The target was a bacterial DUF3081 domain-containing protein with this sequence: MQNELDGKLLLNVYSKVEKNGQSVTTNNGAGFTLDGLTVSQGFDGYEVYYASSKVQLTLGFHHKWHSDAQNEKDMDAFIELIKHINNNY

The starting binder was an antibody Fv with these heavy and light variable domains: VH: QVQLVQSGAEVKKPGSSVKVSCKASGGSSDYVLYSWVRQAPGQGLEYLGWIFTNNGVAKYNEKFKGRVTITADKSTSTAYMELSSLRSEDTAVYYCARRPTLLSEGEKPENYWGQGTMVTVSS VL: DVVMTQSPLSLPVTLGQPASISCRSSQSLVEPDGDNALYWFQQRPGQSPRRLIYKASYRDSGVPDRFSGSGSGTDFTLKISRVEAEDVGVYYCMQAITPQHTFGQGTKLEIK

The site centered on a target loop running from Gly42 to Glu47, where the aromatic rings of Phe43 and Tyr46 lay beside the acidic side chains of Asp44 and Glu47. Heavy-chain CDR-H2 met target Gln41 on a flanking strand and Glu18 on a helix, while CDR-H3 covered target Gly45, Tyr46, Val48 and Phe61. The light chain faced the two acids and also contacted both of the loop's rings. Residues are numbered sequentially along each chain, not by an antibody convention. All structures and binding changes were computed, with none measured in the lab.

Binding was evaluated for heavy-chain Phe52Trp/Asn55Thr, which was predicted to hurt it. In the parent sequence, meaning the best design at each point, heavy-chain Phe52 rested against target Gln41 and Gly45, and heavy-chain Asn55 only grazed target Tyr14, Glu18, Phe32 and Gln41. The mutant could not be placed reliably on the target, so its contacts were unknown. The larger indole may have crowded the loop, or the branched threonine may have altered the CDR-H2 turn.

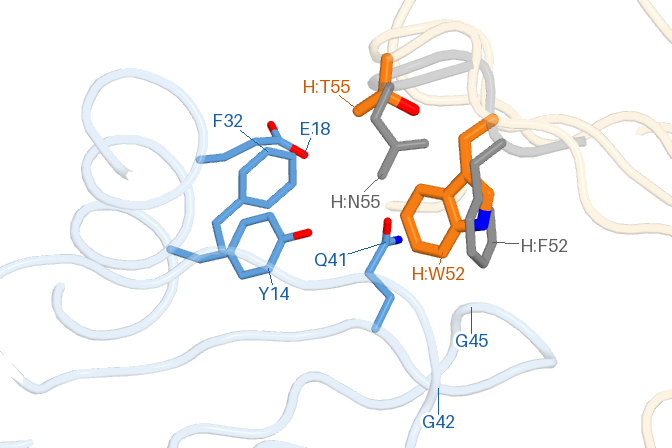
Heavy-chain Phe52Trp/Asn55Thr is overlaid on the parent pose near target Tyr14, Glu18, Phe32, Gln41 and Gly45, with old side chains in gray, new ones in orange and target residues in blue. These views use one predicted model apiece and draw its polar contacts as dashes; some don't hold up in repeat predictions, and the text doesn't count them.

The light-chain Lys55Val/Thr98Val mutant was built from the same parent sequence and was modelled as the weaker binder. Light-chain Lys55 had formed salt bridges with target Asp44 and Glu47 and leaned on Tyr46, whereas light-chain Thr98 hardly reached target Phe43. No dependable complex emerged for the mutant. Losing a positive charge beside an acidic loop was the likelier cause, although the substitutions were not tested apart.

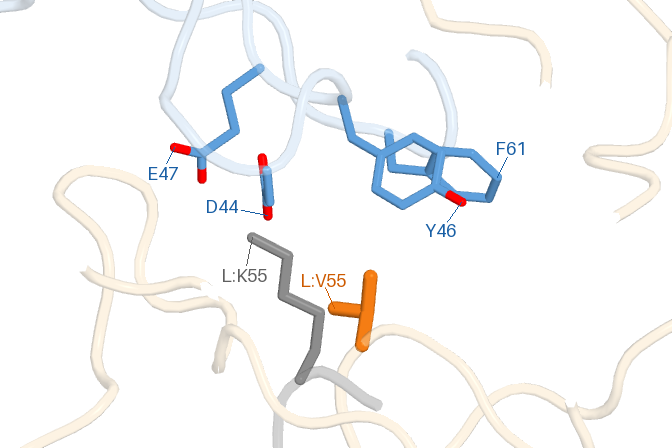
Light-chain Lys55Val is shown with target Asp44, Tyr46, Glu47 and Phe61.

Heavy-chain Phe52Ile/Leu103Pro was classed by the prediction as affinity-lowering. It removed both the flat ring lying against target Gln41 and Gly45 and the leucine touching target Val48, and the resulting binding mode was uncertain. Isoleucine keeps the hydrophobicity of phenylalanine without its shape, and proline has less reach than leucine and restricts the backbone, so either could have spoiled the fit.

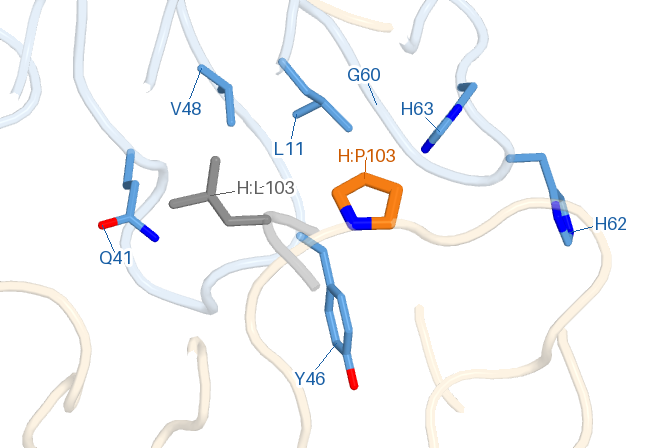
Heavy-chain Leu103Pro is overlaid on the parent pose among target Leu11, Gln41, Tyr46, Val48 and His63.

Following heavy-chain Asn55Arg/Pro100Ala, the complex showed impaired binding in the model. Both original residues made only glancing contact, the asparagine near target Glu18 and the proline near target Tyr46. An arginine might have paired with that glutamate, but there was no trustworthy pose to support this. The contacts did not explain the loss, which may have come from a change in the shape of the antibody loops.

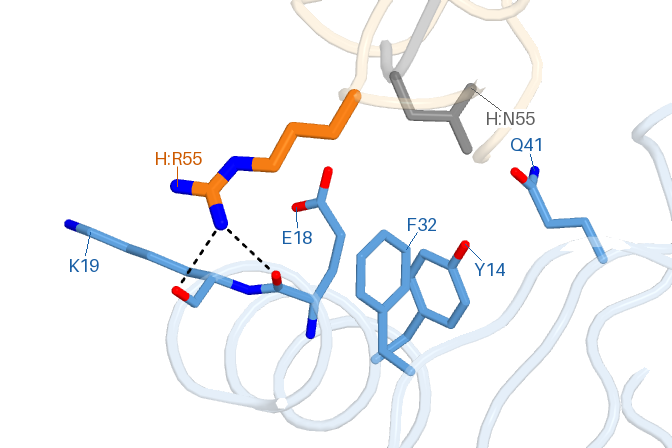
Heavy-chain Asn55Arg is shown with target Tyr14, Glu18, Lys19, Phe32 and Gln41.

Once heavy-chain Phe52Asp/Asn54Asp/Leu103Val and light-chain Tyr39Arg were made, the predicted interaction was severely undermined. Heavy-chain Asn54 had hydrogen-bonded to target Glu18 and Gln41, and light-chain Tyr39 had bonded to target Asp44 while lying against Tyr46. The mutant's placement was unresolved. Two new carboxylates in CDR-H2 plausibly repelled target Glu18, but the ring over target Gly45 and the leucine on Val48 were replaced too, so no single cause could be assigned.

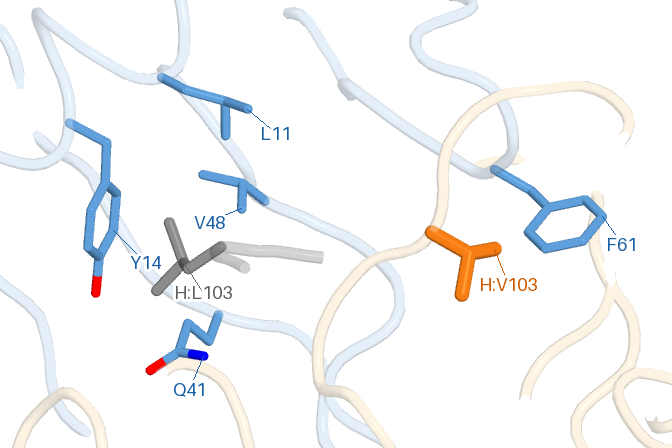
Heavy-chain Leu103Val is overlaid on the parent pose near target Leu11, Tyr14, Gln41, Val48 and Phe61.

When light-chain Ala96Leu/Ile97Arg was applied, computed binding stayed about flat. The leucine sat against target Asp44 as the alanine had, and the arginine, like the isoleucine, only brushed target Phe43. Elsewhere, heavy-chain Leu102 lost contact with target Val48, and light-chain Tyr39 lost its hydrogen bond to target Asp44. This part of CDR-L3 seemed to accept larger side chains without making use of them, and the parent sequence was kept.

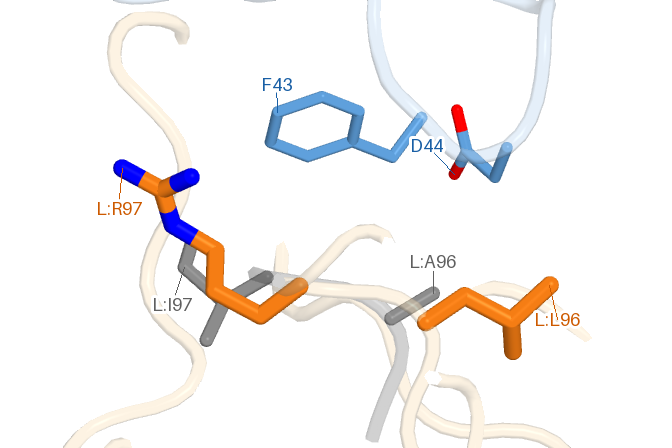
Light-chain Ala96Leu/Ile97Arg is shown with target Phe43 and Asp44.

Binding was evaluated for heavy-chain Thr101Glu with light-chain Glu31Arg/Tyr58Arg/Ile97Gln, and the set was predicted to hurt it. Light-chain Glu31 had sat close to the like charges of target Asp44 and Glu47, so arginine looked complementary there. Heavy-chain Thr101, however, had nestled against target Gly45, where glutamate would bring another charge to the acidic loop. Light-chain Tyr58 and Ile97 had little or no steady contact. Without a reliable pose, it remained unclear whether a harmful substitution had masked a useful one.

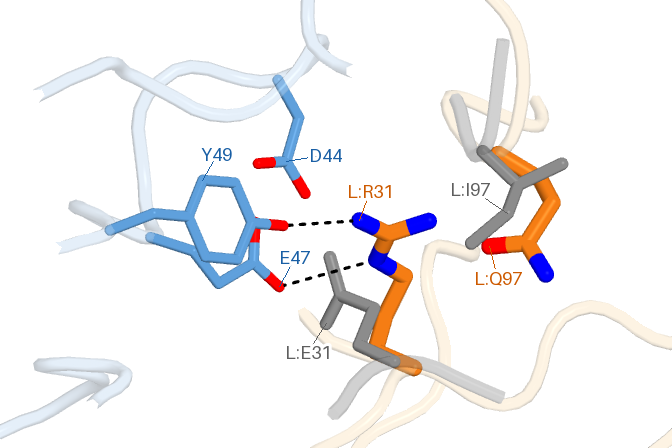
Light-chain Glu31Arg/Ile97Gln is shown with target Asp44, Glu47 and Tyr49.

The mutant combining heavy-chain Pro100Tyr with light-chain Pro99Glu was modelled as a weaker binder than the parent sequence. Light-chain Pro99 had offered a nonpolar surface to target Phe43, and heavy-chain Pro100 had skimmed target Tyr46. The new arrangement could not be determined. Glutamate is a poor partner for the face of a phenyl ring, and removing a proline from each CDR3 may also have loosened both loops.

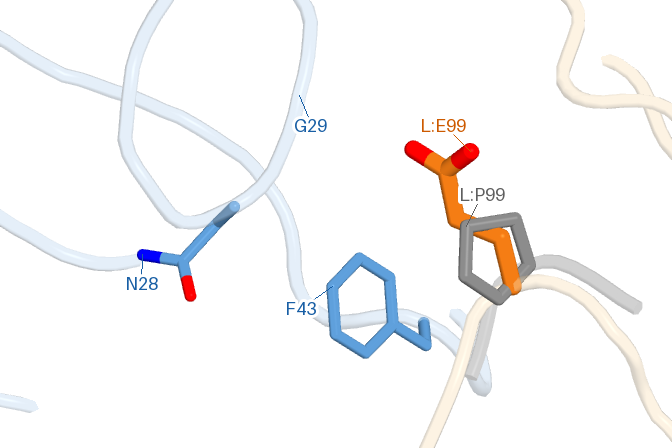
Light-chain Pro99Glu is shown with target Asn28, Gly29 and Phe43.

Light-chain Glu31Gln was classed by the prediction as affinity-enhancing. Where the glutamate had faced the negative charges of target Asp44 and Glu47, the glutamine hydrogen-bonded to Asp44 and rested against Glu47. An amide is about the size of a carboxylate, but it is neutral and can donate hydrogen bonds, so it probably turned repulsion into attraction. Heavy-chain Ser104 also gained a backbone hydrogen bond with target His63, although light-chain Asp35 now lay near target Glu47. This mutant became the parent sequence.

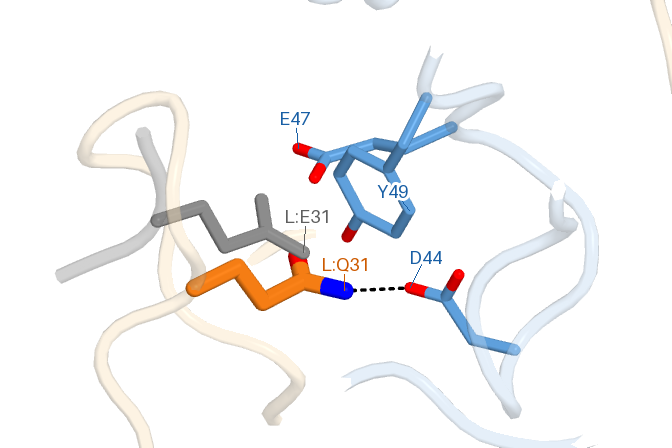
Light-chain Glu31Gln is shown with target Asp44, Glu47 and Tyr49.

Following heavy-chain Pro100Met/Pro109Ser, the complex showed greatly impaired predicted binding. Heavy-chain Pro109 had lain against target Tyr46 and Phe61, with heavy-chain Pro100 at the fringe of that tyrosine. The model found no convincing way to seat the mutant. Proline rings fit well against aromatic faces and stiffen loops, so the pair may have cost CDR-H3 both a contact surface and its shape.

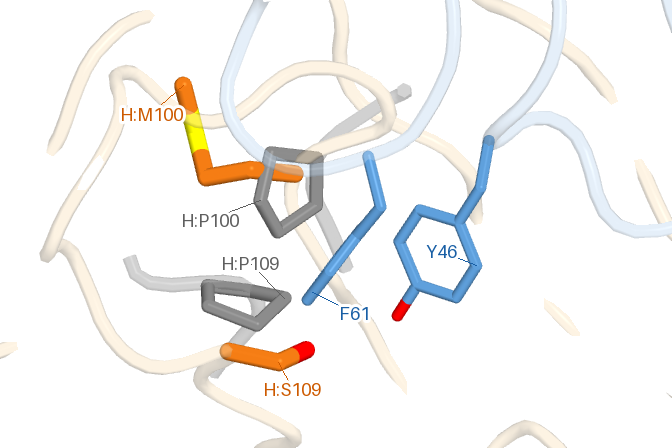
Heavy-chain Pro100Met/Pro109Ser is overlaid on the parent pose beside target Tyr46 and Phe61.

Once heavy-chain Phe52Ser/Glu105Tyr was made, the modelled interaction was sharply undermined. The serine hydrogen-bonded to target Gln41, but the ring's packing against Gln41 and Gly45 was gone. The tyrosine touched target Leu11 and His63, without the backbone hydrogen bond that the glutamate had made to His63. Heavy-chain Leu102 shifted from target Tyr14 and Gln41 toward Tyr46 and Glu47, and heavy-chain Leu103 left target Phe61. The new contacts apparently did not repay those lost, and the result agreed with the earlier mutants lacking heavy-chain Phe52.

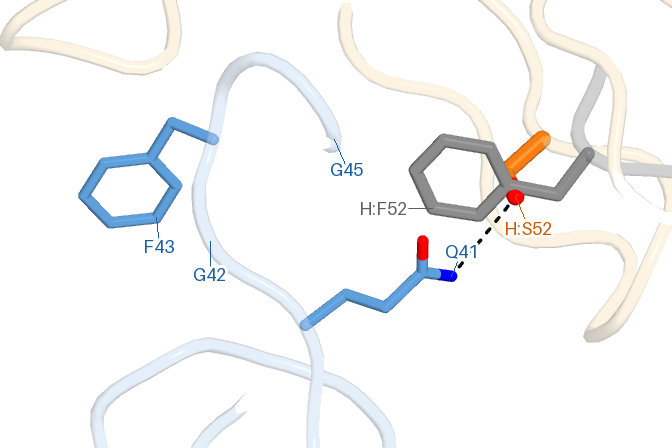
Heavy-chain Phe52Ser is shown with target Gln41, Gly42, Phe43 and Gly45.

When heavy-chain Arg99His and light-chain Asp33Ser were applied, predicted binding rose greatly. The histidine kept the arginine's hydrogen bond to the target Asp44 backbone and its packing against Tyr46, and added a hydrogen bond to Tyr46 that the arginine lacked in this parent. The aspartate had pressed against target Thr58 and the like-charged Glu47, whereas the serine hydrogen-bonded to Glu47. CDR-H3 also resettled, with heavy-chain Pro109 gaining a backbone hydrogen bond to target Tyr46 and heavy-chain Leu102 losing one to target Gly45. Relief of repulsion was again a plausible contributor, though neither substitution was isolated. Both were carried forward.

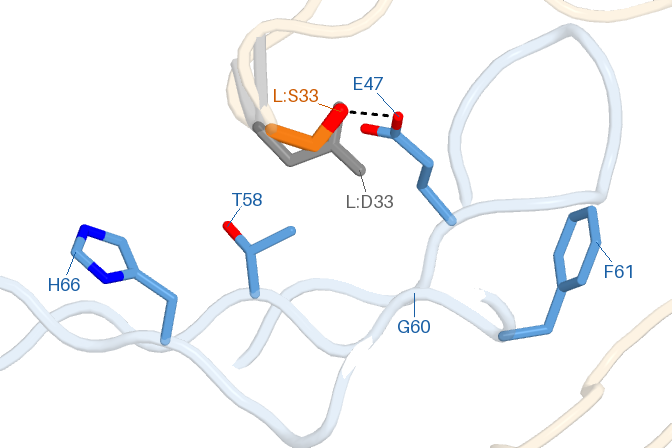
Light-chain Asp33Ser is shown with target Glu47, Thr58, Gly60 and Phe61.

Binding was evaluated for heavy-chain His99Arg/Leu103Ile/Ser104Leu with light-chain Pro32Arg, which was predicted to hurt it badly. The restored heavy-chain arginine still engaged target Tyr46 but missed the Asp44 backbone. Heavy-chain residue 103 moved from target Tyr46 and Phe61 to His62 and His63, and its neighbor 104 from target Gly7 to His63. Light-chain Arg32 kept the proline's contact with target Tyr49 and added a hydrogen bond to Asn28. Meanwhile, heavy-chain Asn54 and Pro109 lost their bonds to target Gln41 and Tyr46, respectively. Central contacts seemed to have been traded for less valuable ones at the rim.

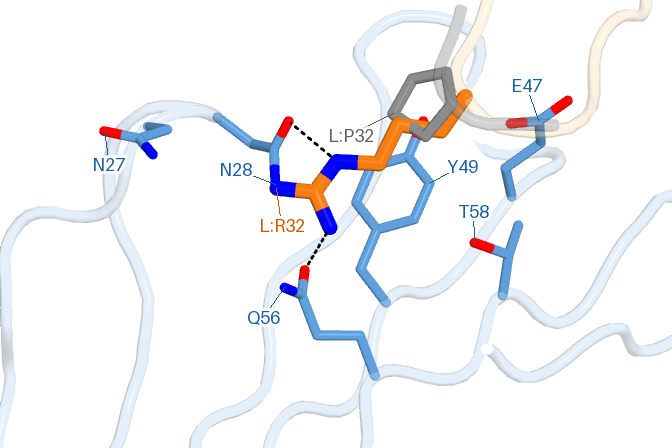
Light-chain Pro32Arg is shown with target Asn28, Glu47, Tyr49 and Thr58.

The heavy-chain Leu102Pro mutant was modelled as neither clearly stronger nor weaker than the parent sequence. In that parent, the leucine reached target Leu11, Tyr14 and Gln41. The proline instead settled against target Tyr46, Val48, Gly60 and Phe61, while heavy-chain Leu103 turned from target Tyr46 to Tyr14, and heavy-chain Asn54 and Asn55 lost packing against target Glu18. One arrangement had apparently replaced another of similar worth, and the parent sequence stayed as it was.

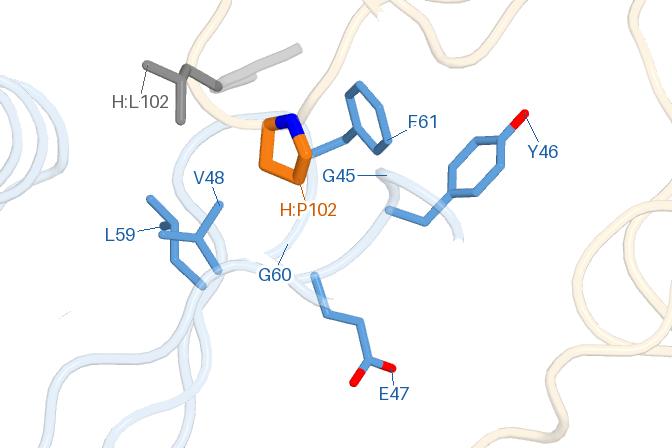
Heavy-chain Leu102Pro is shown with target Gly45, Tyr46, Val48, Gly60 and Phe61.

Heavy-chain Leu33Gln/Leu102Pro/Ser104Asp with light-chain Tyr39Gly was classed by the prediction as affinity-enhancing. Heavy-chain Leu33 had scarcely reached the target loop, whereas glutamine hydrogen-bonded to the backbone of target Phe43. Heavy-chain Pro102 took the same seat as before, and heavy-chain Leu103 moved onto target Tyr14 and Gln41. Heavy-chain Asp104 and light-chain Gly39 made no steady contact, giving up the serine's touch on target Gly7 and the tyrosine's hold on target Asp44 and Tyr46. Because the proline alone had been neutral, the gain probably required at least one of the other substitutions, with the new backbone bond a reasonable candidate. All four were kept.

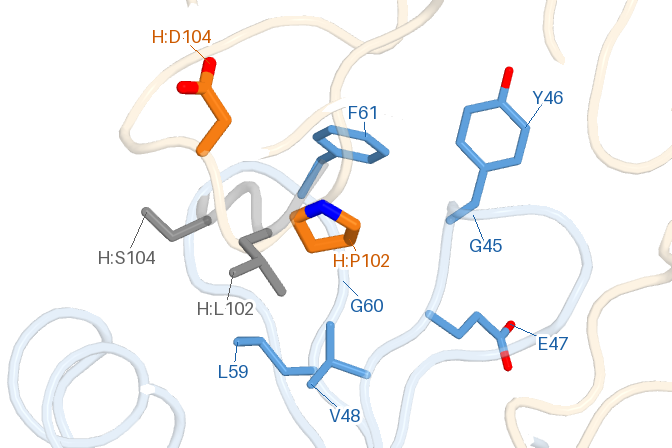
Heavy-chain Leu102Pro/Ser104Asp is shown with target Tyr46, Glu47, Val48, Gly60 and Phe61.

This mutant was the best design overall and was predicted to bind far better than the start, with a confidently modelled interface. It carried heavy-chain Leu33Gln/Arg99His/Leu102Pro/Ser104Asp and light-chain Glu31Gln/Asp33Ser/Tyr39Gly.

Its sequence was: VH: QVQLVQSGAEVKKPGSSVKVSCKASGGSSDYVQYSWVRQAPGQGLEYLGWIFTNNGVAKYNEKFKGRVTITADKSTSTAYMELSSLRSEDTAVYYCARHPTPLDEGEKPENYWGQGTMVTVSS VL: DVVMTQSPLSLPVTLGQPASISCRSSQSLVQPSGDNALGWFQQRPGQSPRRLIYKASYRDSGVPDRFSGSGSGTDFTLKISRVEAEDVGVYYCMQAITPQHTFGQGTKLEIK

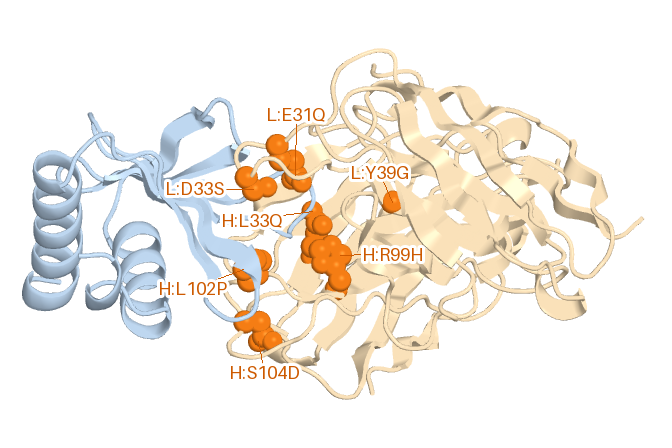
The whole final complex is shown with the target in pale blue, the binder in pale orange and the side chains that differ from the start as orange spheres.

Opposite target Asp44 and Glu47, the predictions favored neutral hydrogen-bond donors over acids. Glutamine at light-chain 31 was the only gain traced to a single substitution, and serine at light-chain 33 fitted the same pattern, while light-chain Lys55 supplied a salt bridge. The target loop's backbone was held by polar side chains, namely heavy-chain Gln33 and His99 and light-chain His101, and heavy-chain Asn54 and Asn55 offered amides to target Glu18.

Around the target's rings, the predictions favored flat or compact nonpolar partners: heavy-chain Trp50 and light-chain Pro99 on target Phe43, and heavy-chain Pro100, Pro102 and Pro109 on the patch formed by target Tyr46 and Phe61. Heavy-chain Phe52 covered target Gln41 and Gly45, and heavy-chain Leu103 reached target Tyr14 and Val48. Every mutant that replaced heavy-chain Phe52, Pro100 or Leu103 was predicted to bind more weakly, although each carried other substitutions too, whereas light-chain Tyr39 was dispensable in the final combination. On the whole, the predictions argued against placing acids beside the target's acids, stripping prolines from the CDR3 loops, and gaining contacts at the rim at the expense of the central loop.